Student: The target is a Lactobacillus acylphosphatase, with this sequence: MGFFNKHKSERKSDPTDDSRETWQLTISGIVQGVGFRWSVLTLAQKMKMTGNVRNNSDRTVTITLQAELSRVNQFCAELPKNISQFARISNIKKEKLTKVSKMNGFHVLY

The starting design is a 79-residue minibinder: MSKYEVQQRILNMTKEEYLELFRRFRRIAIRRGAMSPEKADAIEEKFKKMSLEQIKQGIFVLLDRYDEVHQELMRELAQ

Predicted complex (target, then binder):
């Protein structure tokens, strides 16, 4: 079941003509070692988002979301409200990626 | 069970399941020298007094902070 029939009418013709948008968020602040990736996973599940989250060697965190911009903006707005009291976001840098294959589910990466 | 499925389970555990998850975590952490038995005991006693949401947040911090212990735990649970 690696792809899902997501709670809607079956997709005989998907929105194929338009590649799914993929956005990369680079999160700065106190965001590593404070439960942040798991808070991101929790929010992503609640919002039914597809993508992943990974710690970077420069102490930032990258969140990749395969979704329309309006949904990504909603995620960014909810993120500070849904992280542990030990985490602090000081900046969110948002960048659209191109030529990204379809992703499934949401994953914490290493 | 896939690592994805294990991650989904960790989001949806009862308090008792989170306590058992910590017991597995602590066994690995102690064996690896990442945590003393005394520190692990103190954490477990705190978790027993916490609400479900408090334990869940504590577990998230531990998993995020102890990457090697976390990765071994995920692999063990995926078996």
């Amino acid at each position: 079941m690696g792809f899902f029939n997501k709670h809607k009418s079956e997709r005989k013709s998907d929105p194929t003509d338009d590649s799914r948008e993929t956005w990369q968020l680079t999160i700065s602040g106190i965001v590593q070692g404070v439960g942040f990736r798991w808070s991101v996973l929790t929010l992503a599940q609640k919002m039914k988002m597809t993508g992943n989250v990974r710690n970077n060697s420069d102490r930032t965190v990258t969140i990749t979301l395969q979704a329309e911009l309006s949904r990504v903006n909603q995620f960014c707005a909810e993120l500070p409200k849904n992280i542990s009291q030990f985490a602090r976001i000081s900046n969110i840098k948002k960048e659209k990626l191109t030529k990204v294959s379809k992703m499934n589910g949401f994953h914490v990466l290493y | 069970m896939s690592k994805y499925e294990v991650q989904q389970r960790i989001l949806n555990m009862t308090k008792e399941e989170y306590l058992e998850l910590f017991r597995r975590f602590r066994r690995i952490a102690i064996r690896r020298g990442a945590m003393s038995p005394e520190k692990a005991d103190a954490i477990e006693e705190k978790f027993k007094k916490m609400s479900l949401e408090q334990i869940k947040q504590g577990i998230f911090v531990l998993l995020d902070r102890y990457d090697e212990v976390h990765q071994e735990l995920m692999r063990e649970l995926a078996q």

How does it sit on the target?

Tutor: The binder's Gln7, Ile10, Phe60, Leu63 and His70 surround target Trp38. Binder Asp64 hydrogen-bonds to the target backbone from Gly33 to Phe36 and, like binder Asp67, forms a salt bridge with target Arg37. The first helix also meets the target strand from Phe106 to Val108. These structures and the outcomes that follow may be plausible, but all are computed, not measured.

Student: What happens in the first step, binder Leu11 to Phe?

Tutor: It is expected to hurt. Leucine, on the first helix, rests against target Leu41 and Gln45, while phenylalanine meets target Thr42 instead. The rigid ring probably cannot settle where leucine does, and the starting design stays.

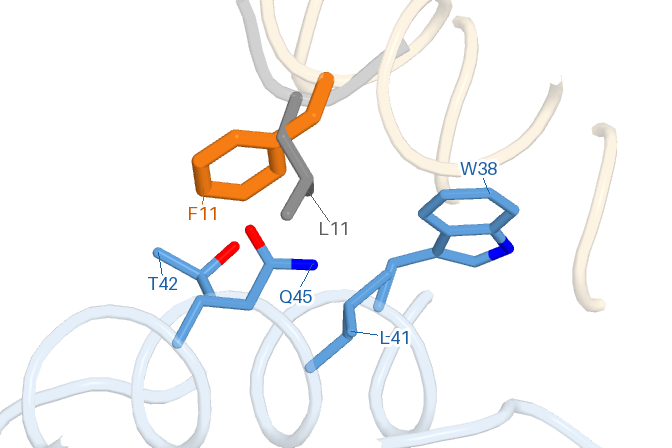
Leu11 to Phe, with the old side chain gray, the new one orange, and target Trp38, Leu41, Thr42 and Gln45 blue. These views use one predicted model apiece and draw its polar contacts as dashes; some don't hold up in repeat predictions, and the text doesn't count them.

Student: And binder Leu11 to Trp with Phe60 to Leu?

Tutor: That pair is expected to hurt badly. The original residues touch target Leu41, Gln45 and Trp38, but the variant cannot be placed reliably, so there are no new contacts to show which mutation is responsible.

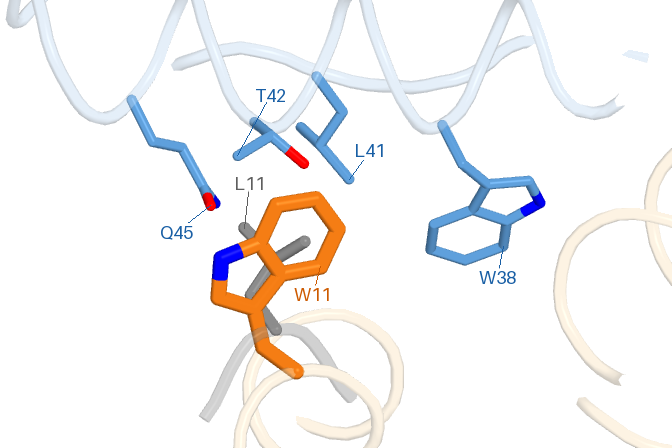
Leu11 to Trp beside target Trp38, Leu41, Thr42 and Gln45.

Student: What about Phe60 to Met and Leu63 to Trp, on the binder's fourth helix?

Tutor: Together they are expected to hurt a great deal. Both positions still touch target Trp38, but binder His70 loses its contact with that ring. A bulky tryptophan may crowd the site, or flexible methionine may replace phenylalanine poorly.

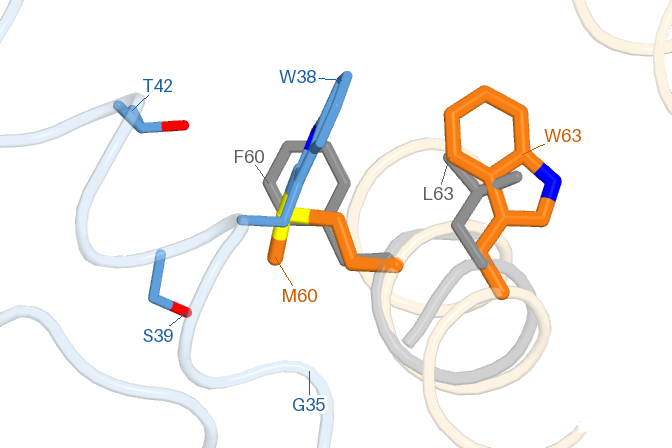
Phe60 to Met and Leu63 to Trp near target Gly35, Trp38, Ser39 and Thr42.

Student: How do binder Val61 to Ile and Arg65 to Leu fare?

Tutor: Little change is expected, so neither is kept. Isoleucine retains target Val34 and reaches target Phe86, while leucine lies against target Gly33 without arginine's hydrogen bond to its backbone. A nonpolar gain may offset a polar loss.

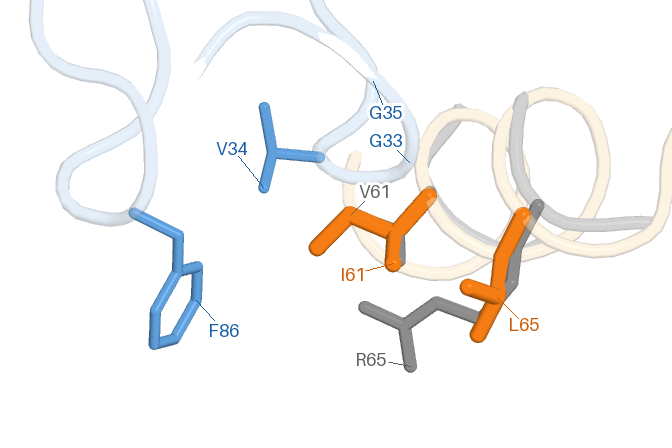
Val61 to Ile and Arg65 to Leu with target Gly33, Val34 and Phe86.

Student: What does binder Asp64 to Glu do?

Tutor: It is expected to hurt severely. Glutamate keeps the salt bridge to target Arg37, but of the hydrogen bonds along the target backbone only that to Gly33 survives. Binder Asp67 also loses its salt bridge. With the charge unchanged, the likely problem is the extra methylene, which displaces the carboxylate.

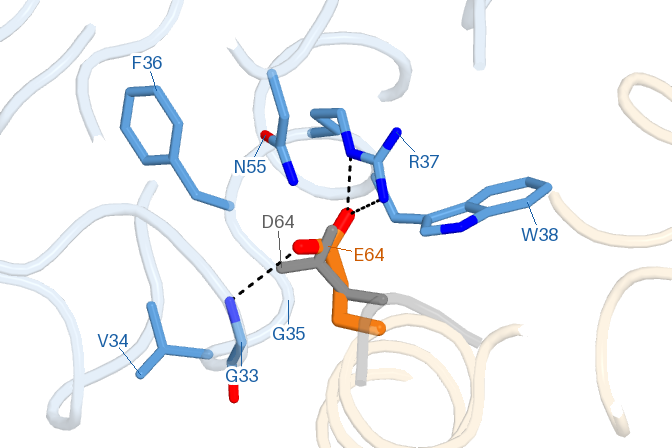
Asp64 to Glu beside target Gly33 through Trp38 and Asn55.

Student: And binder Phe60 to Tyr?

Tutor: The prediction is about even, and phenylalanine stays. Either ring leans on target Trp38, and the added hydroxyl finds no hydrogen-bonding partner on the target.

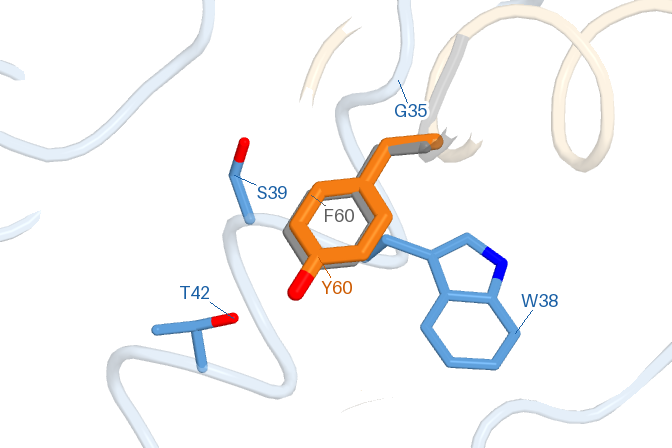
Phe60 to Tyr near target Gly35, Trp38, Ser39 and Thr42.

Student: What comes of Gln8 to Tyr, on the binder's first helix?

Tutor: This mutation is expected to help, giving a new best design so far. Glutamine only grazes target Leu41, Gln45 and Phe106. Tyrosine settles against the first two and hydrogen-bonds to the backbone of Phe106. The patch seems to suit a broad ring with a polar tip, which can cover the target helix while reaching the neighboring strand.

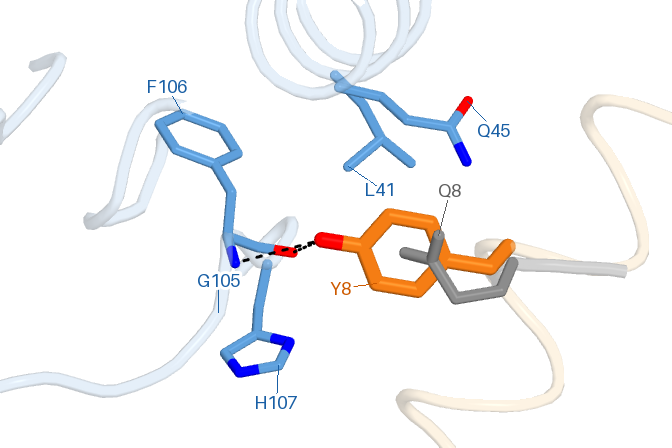
Gln8 to Tyr with target Leu41, Gln45 and Phe106.

Student: With Tyr8 carried forward, what about binder Asp64 to Glu plus Arg65 to Ala?

Tutor: They are expected to hurt greatly. Alanine gives up arginine's hydrogen bond to target Gly33. Glutamate keeps the backbone hydrogen bonds this time, so losing them cannot be the whole explanation for its poor showing. In both glutamate variants binder Asp67 loses its salt bridge to target Arg37, suggesting that the longer side chain disturbs the arrangement around that arginine.

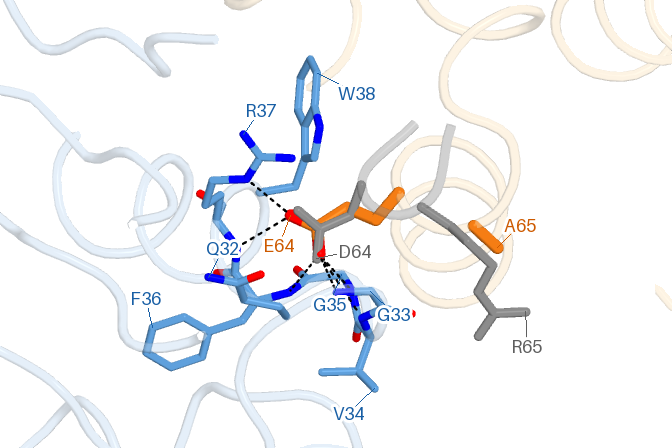
Asp64 to Glu and Arg65 to Ala along target Gln32 through Trp38.

Student: How does binder Leu11 to Ala compare?

Tutor: Against the best design so far, it is expected to hurt. Leucine contacts target Trp38, Leu41 and Gln45, whereas alanine hardly reaches that helix. Binder Tyr8 also loses target Leu41 and its hydrogen bond to target Phe106, so leucine may both fill space and brace its neighbor.

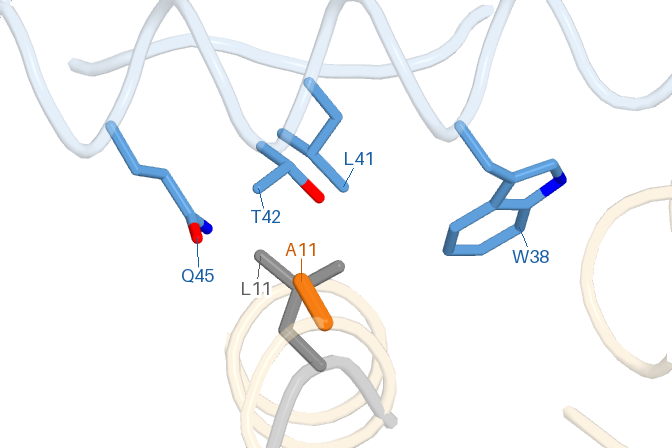
Leu11 to Ala facing target Trp38, Leu41, Thr42 and Gln45.

Student: And binder Ile10 to Val with Phe60 to Trp?

Tutor: This step is expected to hurt too. One side chain shrinks and the other grows, yet both still meet target Trp38. The contacts do not explain the decline.

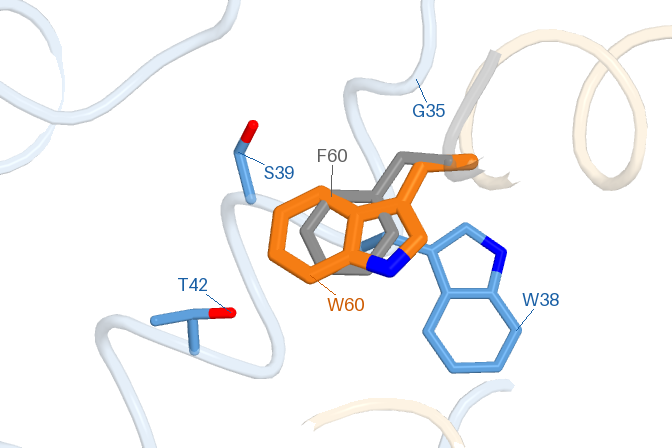
Phe60 to Trp near target Gly35, Trp38, Ser39 and Thr42.

Student: What about binder Leu63 to Ile and Met74 to Leu?

Tutor: These are expected to help, and both are kept. Isoleucine stays against target Trp38. On the fifth helix, leucine rests on target Tyr110, which methionine only brushes. Binder Asp67 also gains Tyr110, and binder Val61 gains target Phe86. The branched side chains may seat these helices more snugly, though neither can be credited alone.

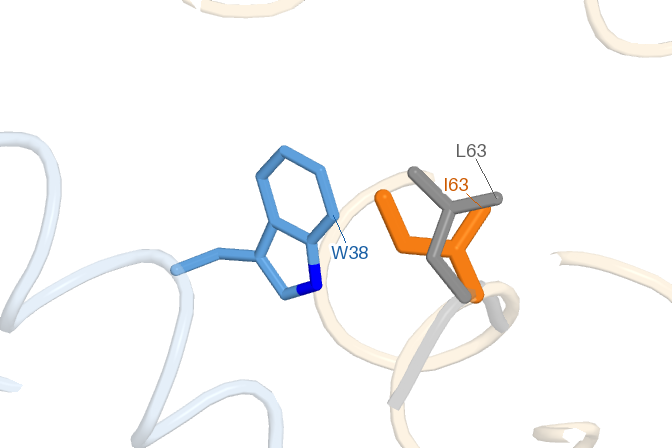
Leu63 to Ile beside target Trp38.

Student: What follows from binder Asn12 to Ser and His70 to Thr?

Tutor: The pair is expected to help and joins the best design so far. Position 12, in a loop, has no lasting target contact either way. Histidine touches target Trp38 and Tyr110, while threonine merely skims the latter. Meanwhile binder Asp64 gains contact and a backbone hydrogen bond with target Arg37. Perhaps a smaller residue lets its neighbors settle, but the mutated positions' own contacts do not explain the gain.

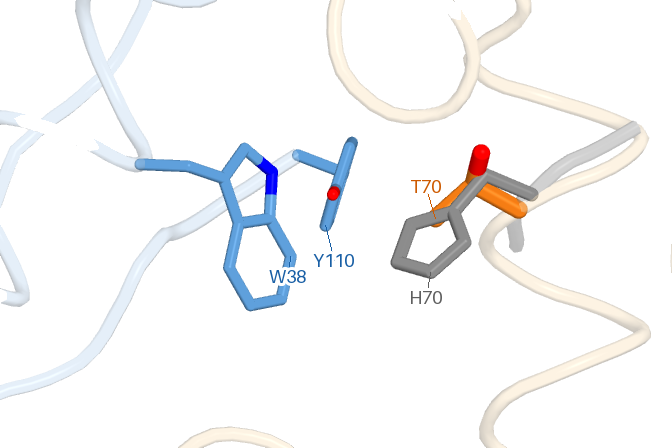
His70 to Thr with target Trp38 and Tyr110.

Student: And binder Phe60 to Ile with Asp67 to Tyr?

Tutor: They are expected to hurt badly, and no dependable binding arrangement emerges. Phenylalanine's ring against target Trp38 is gone, and neutral tyrosine cannot reproduce aspartate's salt bridge to target Arg37. Either loss could matter.

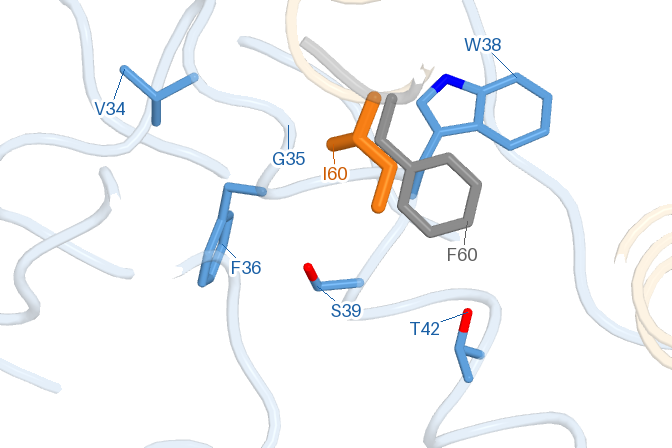
Phe60 to Ile, laid onto the earlier design's pose, near target Val34, Trp38 and Thr42.

Student: How about binder Gln57 to Gly and Leu74 to Ile?

Tutor: No real difference is expected, and neither is adopted. Glycine drops a faint contact with target Ser84. Binder Leu74, by now only grazing target Tyr110, gives way to an isoleucine touching target Trp38. An added contact need not bring a predicted benefit.

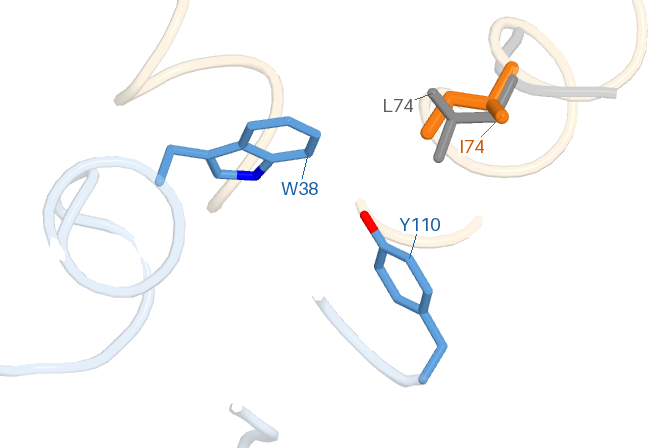
Leu74 to Ile with target Trp38 and Tyr110.

Student: What do binder Leu11 to Trp and Ile63 to Leu do?

Tutor: The combination is expected to hurt. Tryptophan hydrogen-bonds to target Thr42 and retains target Gln45, but both it and binder Tyr8 lose target Leu41. The restored leucine still meets target Trp38 and adds a backbone hydrogen bond to target Tyr110. The effects cannot be separated, though weaker contact with Leu41 echoes the phenylalanine and alanine variants at position 11.

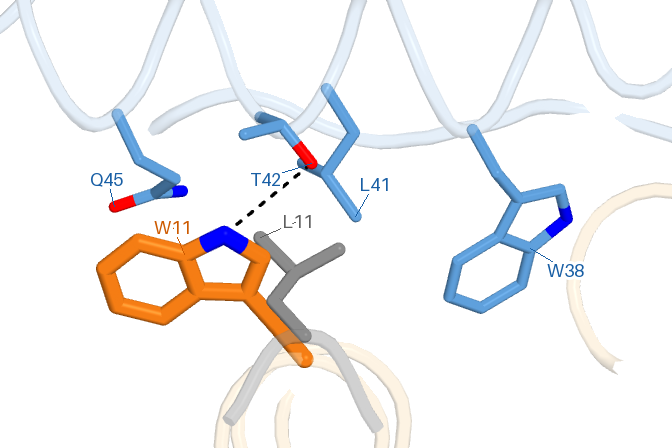
Leu11 to Trp near target Trp38, Leu41, Thr42 and Gln45.

Student: And binder Leu11 to Phe with Asp67 to Pro?

Tutor: That is expected to hurt severely, leaving the binder's placement uncertain. Phenylalanine is already unfavorable on its own in the starting design. Proline removes the charge that pairs with target Arg37 and, lacking a backbone amide hydrogen, might also distort the fifth helix.

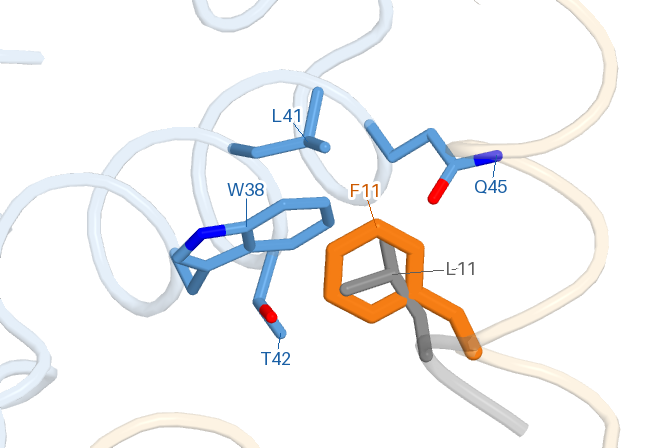
Leu11 to Phe facing target Trp38, Leu41, Thr42 and Gln45.

Student: What about binder Ile10 to Val and Val61 to Leu?

Tutor: The expected effect is neutral, so neither is kept. Position 10 still touches target Trp38, and position 61 still meets target Val34 and Phe86. Both seem to tolerate modest aliphatic swaps, which hints that tryptophan is the costlier part of the earlier pairing of Ile10 to Val with Phe60 to Trp.

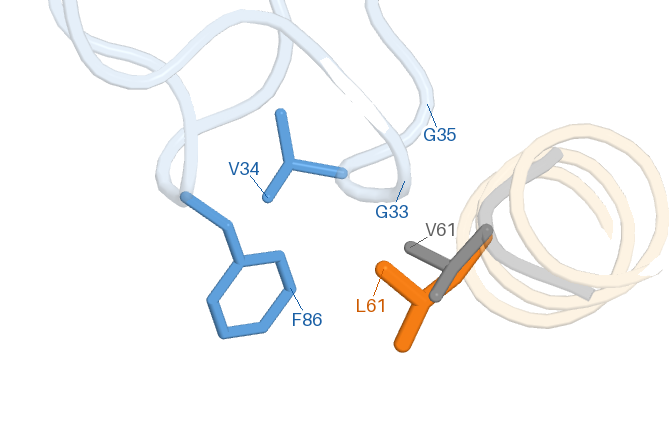
Val61 to Leu beside target Gly33, Val34, Gly35 and Phe86.

Student: Which design comes out best overall?

Tutor: The one carrying Gln8 to Tyr, Asn12 to Ser, Leu63 to Ile, His70 to Thr and Met74 to Leu. It is predicted to be far better than the start, with a confidently modelled interface. Its sequence is: MSKYEVQYRILSMTKEEYLELFRRFRRIAIRRGAMSPEKADAIEEKFKKMSLEQIKQGIFVLIDRYDEVTQELLRELAQ

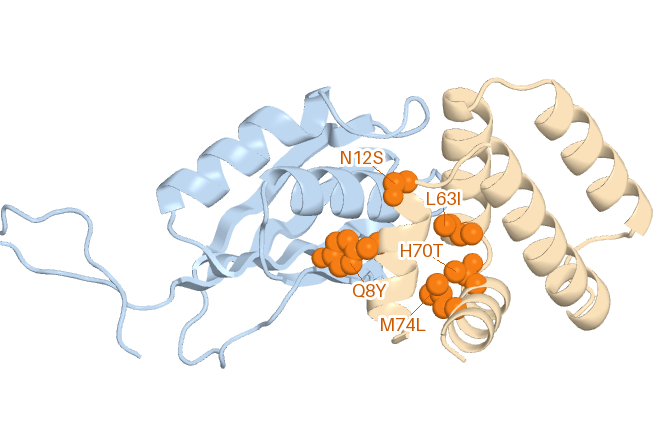
The final complex, with the target pale blue, the binder pale orange, and side chains that differ from the start as orange spheres.

Student: So what does this target want from a binder?

Tutor: The predictions favor a short acidic side chain at binder position 64, where aspartate engages the target backbone from Gly33 to Phe36 and shares target Arg37 with binder Asp67. Around target Trp38 they favor a nonpolar surround: Ile10, Ile63, and phenylalanine or tyrosine at 60. On the binder's first helix, they favor Tyr8 and Leu11 covering target Leu41 and Gln45, with Gln7 and Tyr8 hydrogen-bonding to the target strand. An aliphatic residue suits position 61, while Ile63 with Leu74, and Ser12 with Thr70, are supported only as pairs.

They argue against lengthening Asp64 and against making Leu11 tiny or aromatic. Less certainly, because those mutations come in pairs, they also disfavor removing the charge at 67, losing the ring at 60, or putting tryptophan at 60 or 63.